# Design review: a nanobody against a YceI-like protein

The target is a lipid/polyisoprenoid-binding YceI-like domain-containing protein from Pseudomonadota, possibly a single domain of it. The binder is a nanobody (VHH). Every structure and binding effect described here is computed, and none is measured.

Target sequence: MAGFSGKWDMVTKSPMGAQSSTLDLQESGGSITGSTTSPMVGTLTLENGKASGRSATWTVKMTVPMPLTLDAQVTLDSDDTFAGTVKAGAFGSWPVTGKRAS

Starting nanobody: QVQLQESGGGLVQAGGSLRLSCAASGYISSNSLNGWYRQAPGKEREFVAAINRGGGAQYADSVKGRFTISRDNAKNTVYLQMNSLKPEDTAVYYCAAFEFGPKLKEYWGQGTQVTVSS

Backbone model:
């Protein structure tokens, strides 16, 4: 099973449109480590990444433009796609999708 | 072009209250954030509070329970109600707006001085 390791193109669907980022994930022993990168905030390291079965969670702490904890929860639809949500503190939760990058 | 103008700063005794206003001209998309930041002499600018168009609000730990951010969409204005002020709240307060897209767009006001005397 391919799991979450590798590079992904992630899209967060906000009310105004899609926001794109990339993920570079490493899954080992039920843990997920790695980073997320967007043009808006640069590269941020994942924290508390966990995988169980075909699902994963992780946290990203933004500091720019403000301190904000982003909590992701996703599930693999296939070896190369996932779907889920990102909670942005008090600002709400939005759907996300991911597609493995070539 | 978006422009932001703060008002409501001044001198106040410790324990007192002030209400800051941030009037915006121009249009920012609905999936944007408004915020307040502050900078004391010799320190880096720090986050104080932020609010989205739906009213969800985040606060720095140092101001939770004392400060309230709010907005009036009809007036295109964001407020910061500051209660139980302490001398350590003394700073220049800046309002900001953040518009999310391929790049983050930042808009900043000129700042308003808040001085809290003991």
């Amino acid at each position: 099973m391919a799991g979450f390791s590798g590079k992904w193109d992630m899209v967060t669907k906000s009310p105004m449109g899609a926001q794109s980022s990339t993920l570079d994930l490493q899954e080992s022993g039920g843990s997920i480590t790695g980073s997320t990168t967007s043009p808006m905030v640069g590269t941020l390291t994942l924290e508390n990444g966990k995988a169980s079965g075909r699902s994963a969670t992780w946290t990203v702490k933004m500091t720019v433009p403000m301190p904000l904890t982003l909590d992701a929860q996703v599930t693999l639809d296939s070896d190369d796609t996932f779907a889920g949500t990102v909670k942005a503190g008090a600002f709400g939760s939005w759907p996300v999708t991911g597609k493995r990058a070539s | 072009q978006v422009q932001l103008q703060e008002s409501g700063g001044g001198l106040v005794q410790a324990g007192g209250s002030l209400r800051l206003s941030c009037a915006a001209s121009g249009y920012i998309s609905s999936n944007s954030l408004n915020g307040w930041y502050r900078q004391a002499p010799g320190k880096e600018r720090e986050f104080v509070a932020a609010i989205n168009r739906g009213g969800g609000a985040q606060y720095a730990d140092s101001v939770k329970g004392r400060f309230t951010i709010s907005r009036d969409n009809a007036k295109n204005t964001v407020y910061l109600q500051m209660n139980s002020l302490k001398p350590e709240d003394t700073a220049v307060y800046y309002c900001a707006a953040f518009e999310f897209g391929p790049k983050l767009k930042e808009y900043w006001g000129q700042g308003t001085q808040v001085t809290v005397s003991s």

Numbering is sequential along each chain rather than by an antibody scheme. The target's site is largely hydrophobic, with S14, A18, Q19, M62, L68 and F91 in strands and P15, M16, G17, M40, P65, M66, P67, G89 and A90 in loops.

Each step edits the parent sequence, meaning the best nanobody so far, and is compared with it.

## Step 1: I51F and G101Y

As a result of I51F and G101Y, much predicted affinity is lost. In the parent sequence, I51 in CDR2 only grazes target F91, and G101 in CDR3 grazes target Q19 and M40. The variant has no reliable pose, so crowding by either new ring is only a guess.

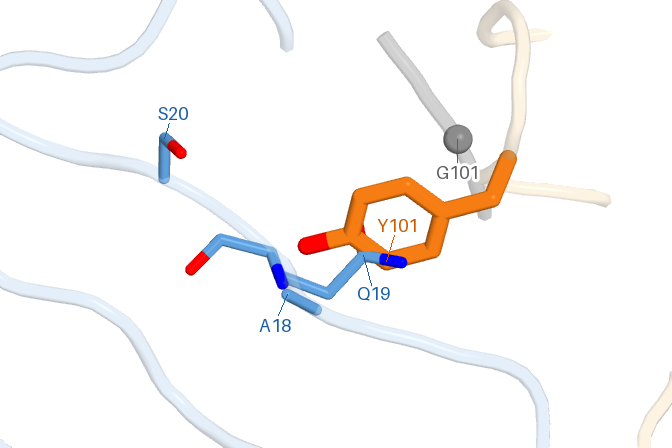
G101Y laid onto the earlier pose near target A18, Q19 and S20, with the old side chain gray, the new one orange and target residues blue. Dashes in these pictures mark polar contacts in a single prediction; the discussion ignores those that don't recur across predictions.

## Step 2: L33G and L104F

After L33G and L104F, the binder is predicted to bind far more loosely. L33 in CDR1 rests against target M66 and F91, and L104 in CDR3 against target M40 and P65. The variant cannot be placed confidently. Removing one leucine side chain and enlarging the other may disturb both greasy patches.

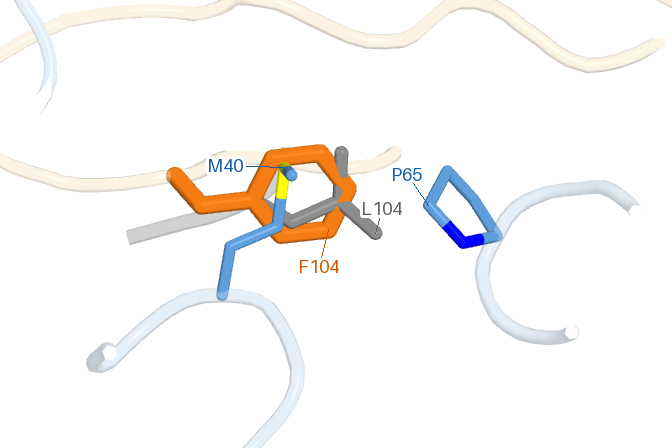
L104F beside target M40 and P65.

## Step 3: S29R and L104I

The predicted binding change for S29R and L104I is negligible. Neither serine nor arginine at CDR1 position 29 holds a steady contact. I104, as large and nonpolar as leucine, still meets target M40 and P65. The starting nanobody remains the parent sequence.

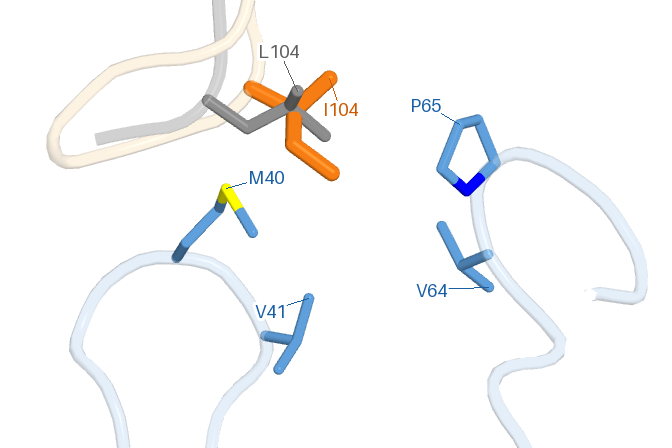
L104I beside target M40, V41, V64 and P65.

## Step 4: S29H and Q58E

According to the structural model, S29H and Q58E increase binding. H29 reaches target M16, which serine does not. In CDR2, E58 keeps glutamine's hydrogen bond to the target A90 backbone and its contact with F91, and adds packing against L68 and A90. Either edit could explain the gain, and both enter the parent sequence.

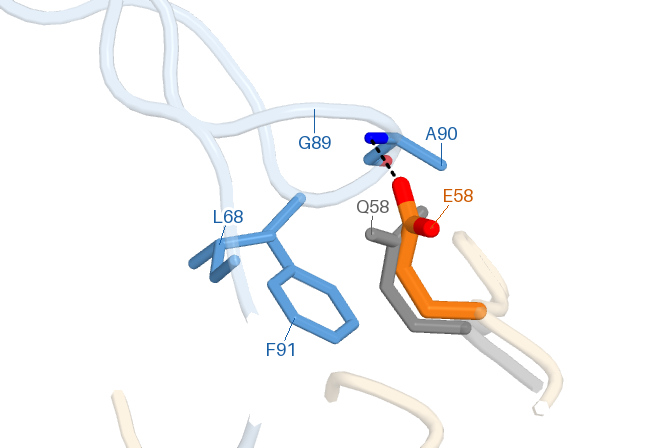
Q58E beside target L68, G89, A90 and F91.

## Step 5: N52R and F98I

Consider N52R and F98I. Predicted affinity stays about level with the parent sequence. In CDR2, R52 preserves asparagine's packing and backbone hydrogen bond with target F91 and extends to M16 and W94. Binder L33 also gains target M16. In CDR3, the smaller I98 keeps target P65 but loses M66. These changes may offset each other, and neither edit is kept.

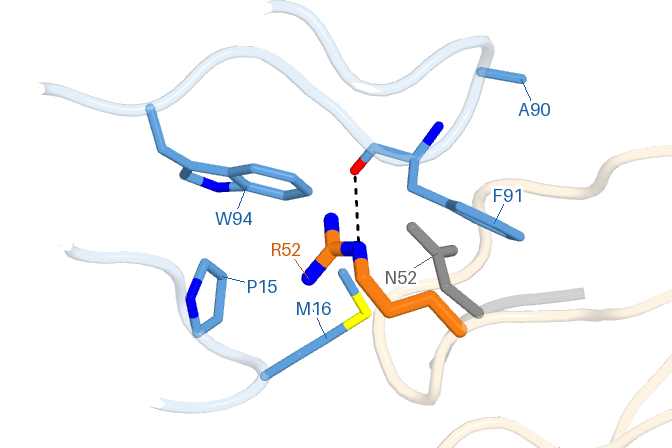
N52R among target P15, M16, A90, F91 and W94.

## Step 6: A50L and F98Q

With A50L and F98Q, predicted affinity is lost. L50 in CDR2 touches target M66, as alanine does. Q98 keeps target P65 but loses M66, while binder G101 gains a backbone hydrogen bond to target Q19. Leucine may be too bulky, or glutamine too polar for a proline and methionine surface.

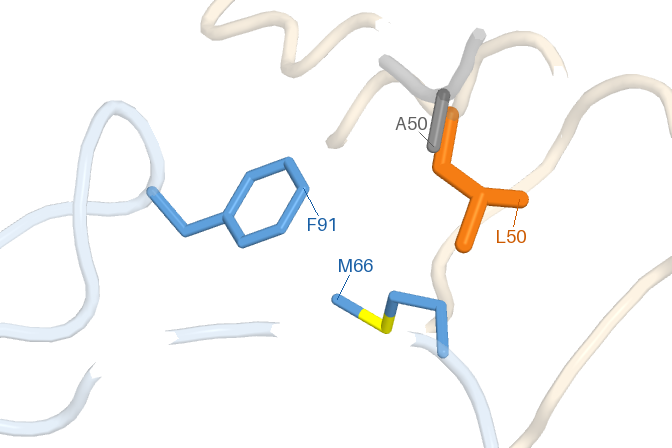
A50L beside target M66 and F91.

## Step 7: F98Y and F100N

After F98Y and F100N, the binder is expected to bind much more loosely. Y98 retains target P65 but not M66. In CDR3, N100 gives up phenylalanine's contacts with target M40 and P65 for M16 and a hydrogen bond to the G17 backbone. Binder N52 loses its bond to target F91. Adding polar groups at two hydrophobic contacts is a plausible cause.

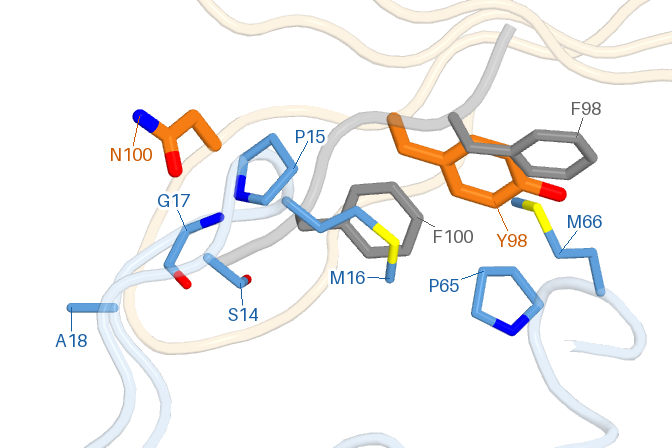
F100N and F98Y near target S14, P15, M16, G17, A18, P65 and M66.

## Step 8: N31D and G101D

For N31D and G101D, the computed change in binding is essentially none. D31 in CDR1 has asparagine's shape and keeps its contacts with target P15 and M16. D101 loses glycine's faint contacts and forms no steady ones. Neither new charge appears to find a partner, and the parent sequence stands.

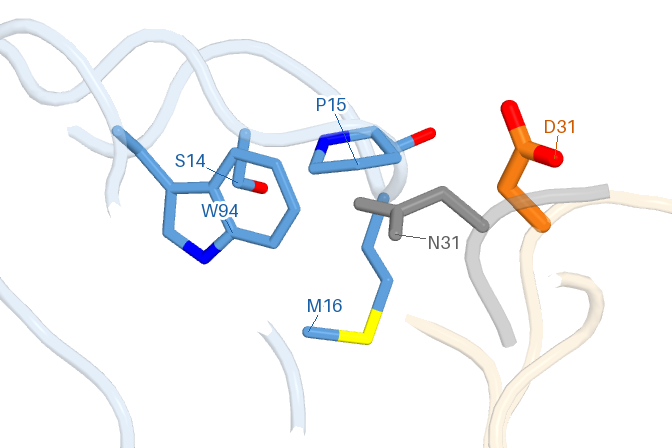
N31D beside target S14, P15, M16 and W94.

## Step 9: A57F and L104S

In the structural model, A57F and L104S sharply decrease binding. F57 in CDR2 only skims target A90 and F91, like alanine. S104 touches target M40 in place of leucine's P65. Binder E58 gains target M66, but F98 loses it, and N52 loses its bond to target F91. Serine may be too small and polar here, though F57 could also contribute.

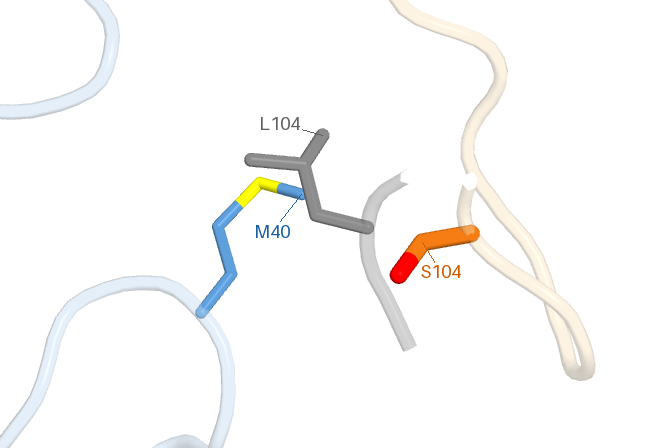
L104S near target M40, with the old binder laid onto the new pose.

## Step 10: F100L and L104I

With F100L and L104I, predicted affinity is neither raised nor lowered appreciably. L100 shifts from target M40 and P65 to M16, while I104 adds M40 to its P65 contact. Binder P102 gains a backbone-to-backbone hydrogen bond with target M40. CDR3 seems able to redistribute nonpolar contacts, but neither edit is kept.

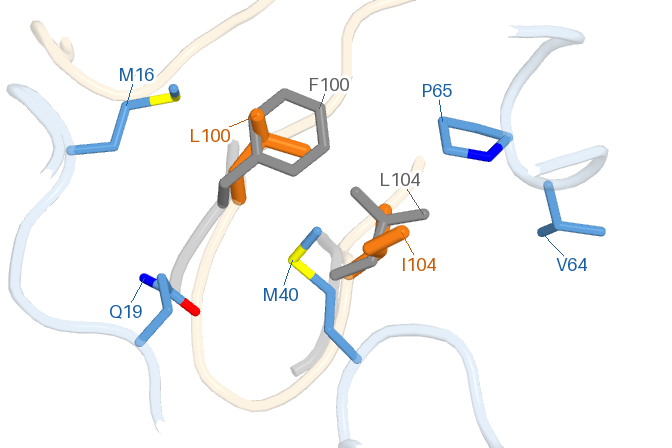
L104I and F100L near target M16, Q19, M40, V64 and P65.

## Step 11: F98L and P102T

As a result of F98L and P102T, little predicted affinity is gained or lost, and the parent sequence stands. L98 holds target P65 and loses M66, as isoleucine does, so that loss alone seems tolerable. T102 in CDR3 gives up only proline's glancing contacts with target P39 and M40.

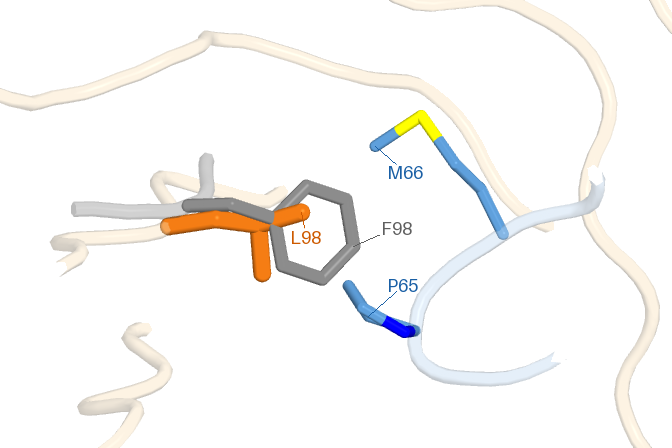
F98L beside target P65 and M66.

## Step 12: H29F and K103P

After H29F and K103P, the binder is predicted to bind about as before. F29 loses histidine's contact with target M16, P103 in CDR3 loses lysine's slight touch on target M40, and binder F98 loses target M66. This hints that E58 matters more than H29 in step 4, without isolating it. Neither edit is kept.

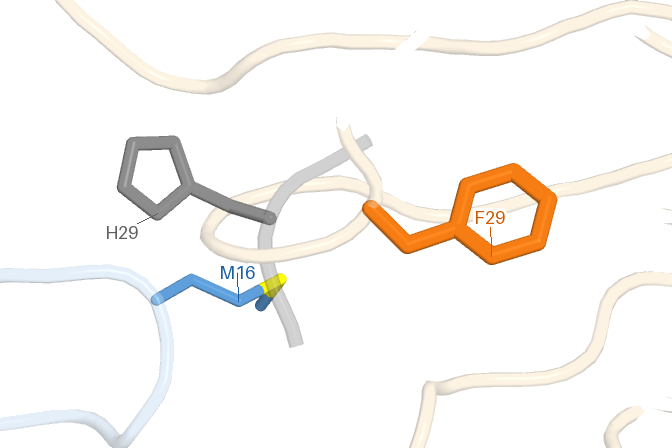
H29F near target M16.

## Step 13: A50I and F98Y

The predicted binding change for A50I and F98Y is a large decrease. I50 still meets target M66, while Y98 again keeps only P65. Binder N52 loses its bond to target F91, and L104 loses target P65. Both designs with Y98 fare very poorly, which casts suspicion on its hydroxyl, but the bulkier I50 may also push the surfaces apart.

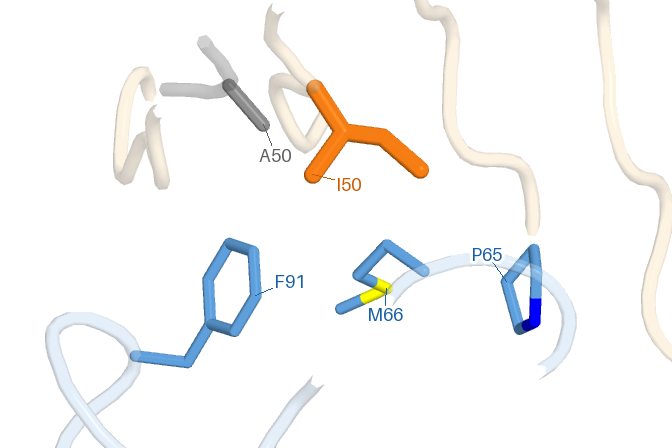
A50I beside target P65, M66 and F91.

## Step 14: N31E and S32A

According to the model, N31E and S32A increase binding. E31 keeps target P15 and M16, and A32 in CDR1 lightly touches M16, where serine has no steady contact. More changes in CDR3: binder E99 now lies against target M16, and the F100 backbone hydrogen bonds to target S14 and Q19. The pair may help seat CDR3 along these strand residues. Both edits join the parent sequence.

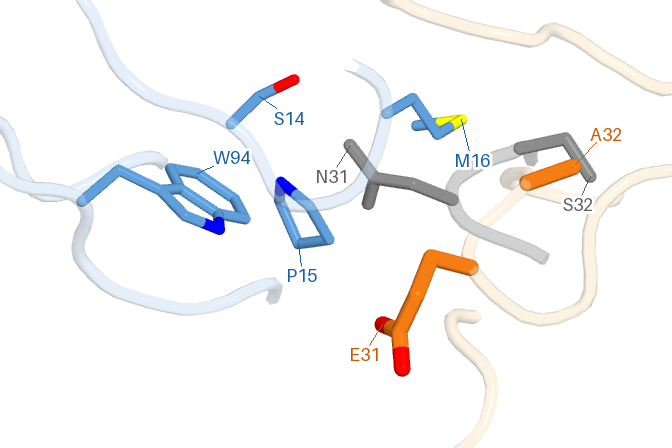
N31E and S32A near target S14, P15, M16 and W94.

## Step 15: E58D and F100W

Consider E58D and F100W. Relative to the new parent sequence, predicted affinity is lowered. D58 keeps target F91 but loses L68, A90 and the hydrogen bond, probably because it is too short. W100 retains phenylalanine's backbone bonds and its contacts with target M40, M62 and P65, and adds M16. Binder P102 loses target G17. The contacts point toward D58, though tryptophan is not cleared.

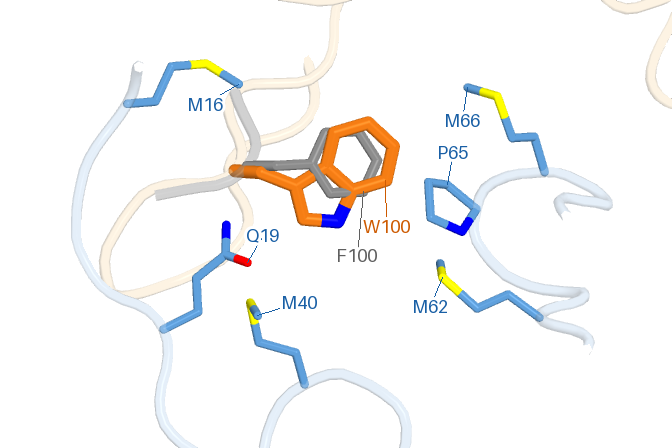
F100W among target M16, Q19, M40, M62, P65 and M66.

## Step 16: G101F and L104I

As a result of G101F and L104I, predicted affinity falls. F101 lies against target M16, A18 and Q19, but glycine's backbone bond to Q19 disappears, along with both backbone bonds from binder F100 and the P102 contact with target G17. I104 keeps target M40 and loses P65. The ring may pry CDR3 away from the strand.

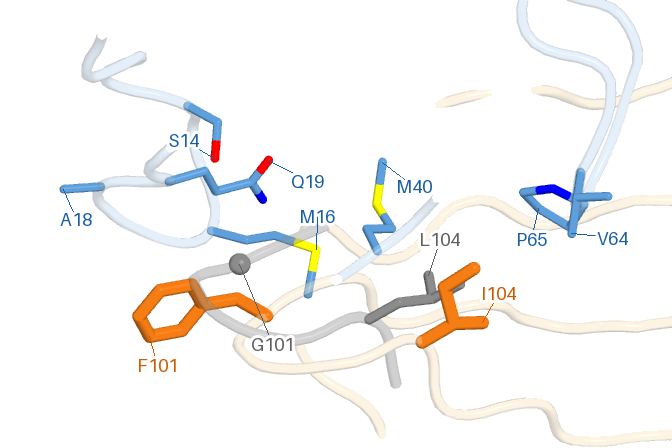
G101F and L104I near target S14, M16, A18, Q19, M40, V64 and P65.

## Step 17: A32S and L104I

After A32S and L104I, the binder is predicted to bind more loosely. I104 keeps target M40 and P65, but S32 loses alanine's light touch on M16. Binder E99 also loses target M16, and the backbone bonds from F100 to target S14 and G101 to target Q19 vanish. Since L104I appears tolerated in steps 3 and 10, the inference is that A32 supports CDR3.

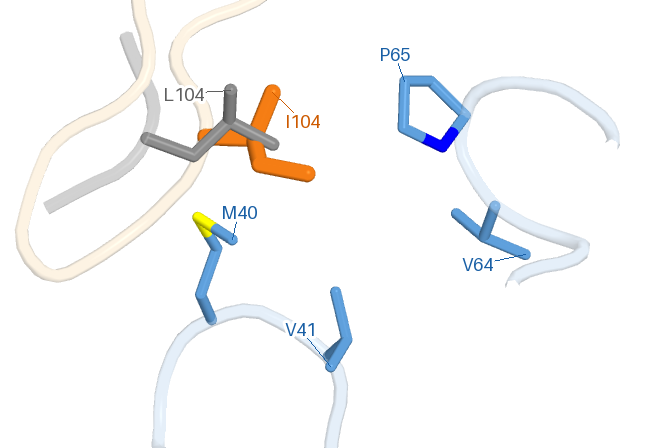
L104I beside target M40, V41, V64 and P65.

## Step 18: E31D and E106K

The computed change for E31D and E106K is a decrease in binding. The shorter D31 keeps target P15 but loses M16. K106 in CDR3 brushes target V64, where glutamate has no steady contact. Binder F100 loses its bond to target S14, and P102 loses target G17. Aspartate does reach M16 in step 8, so length alone is an incomplete explanation, and the charge reversal may matter.

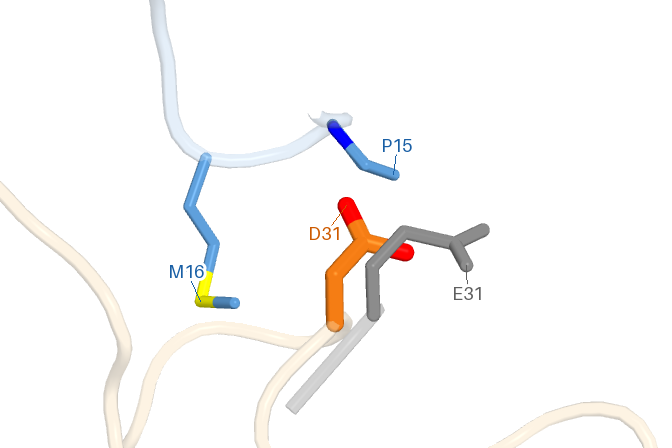
E31D beside target P15 and M16.

## Step 19: S30E and P102R

According to the structural model, S30E and P102R leave binding about the same. CDR1 position 30 has no steady contact either way. R102 trades proline's contact with target G17 for a glance at M40. The backbone bonds from binder F100 to target S14 and G101 to target Q19 are lost, so the contacts do not explain the level outcome. Neither edit is kept.

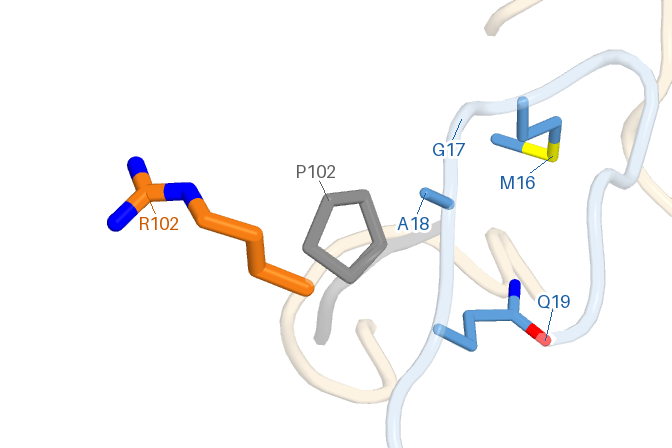
P102R near target M16, G17, A18 and Q19.

## The final design

The best design comes from step 14 and carries S29H, N31E, S32A and Q58E. It is predicted to bind far better than the starting nanobody, with a confidently modelled interface.

Final nanobody: QVQLQESGGGLVQAGGSLRLSCAASGYIHSEALNGWYRQAPGKEREFVAAINRGGGAEYADSVKGRFTISRDNAKNTVYLQMNSLKPEDTAVYYCAAFEFGPKLKEYWGQGTQVTVSS

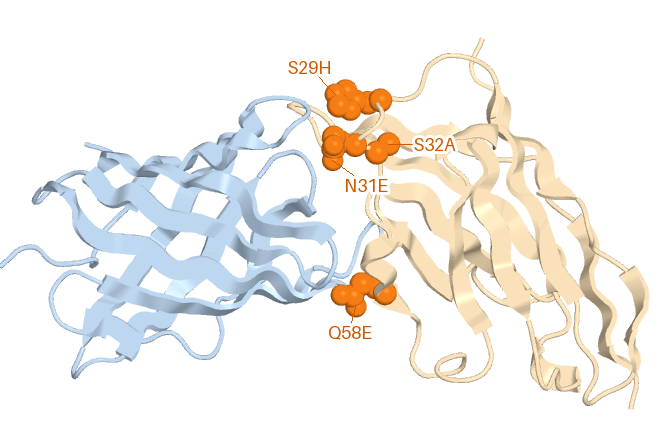
The whole final complex, with the target pale blue, the binder pale orange and side chains that differ from the start as orange spheres.

## What this target wants

The predictions favor nonpolar cover over the target's methionines, prolines and F91, edged by hydrogen bonds to its backbone. Because every edit is made in a pair, individual preferences remain inferences.

Binder L33, F47, A50 and F98 surround target M66, while F100 and L104 cover target M40 and P65. Binder Y37 bonds to the target P65 backbone, and N52 to that of F91. The N52 bond is absent in all three of the poorest variants that can be placed. Leucine or isoleucine appears tolerable at binder position 98, leucine at 100 and, before step 14, isoleucine at 104.

At the edges, the predictions favor glutamate at binder position 58, long enough to reach target L68 and A90. They also favor E31 with A32 beside target M16, a pair that accompanies CDR3 backbone bonds to target S14 and Q19. Binder positions 29, 30, 102 and 103 look more permissive.

The predictions argue against enlarging A50, stripping the side chain from L33, placing an aromatic ring at 101, shortening E58, or adding polar groups at 98, 100 and 104.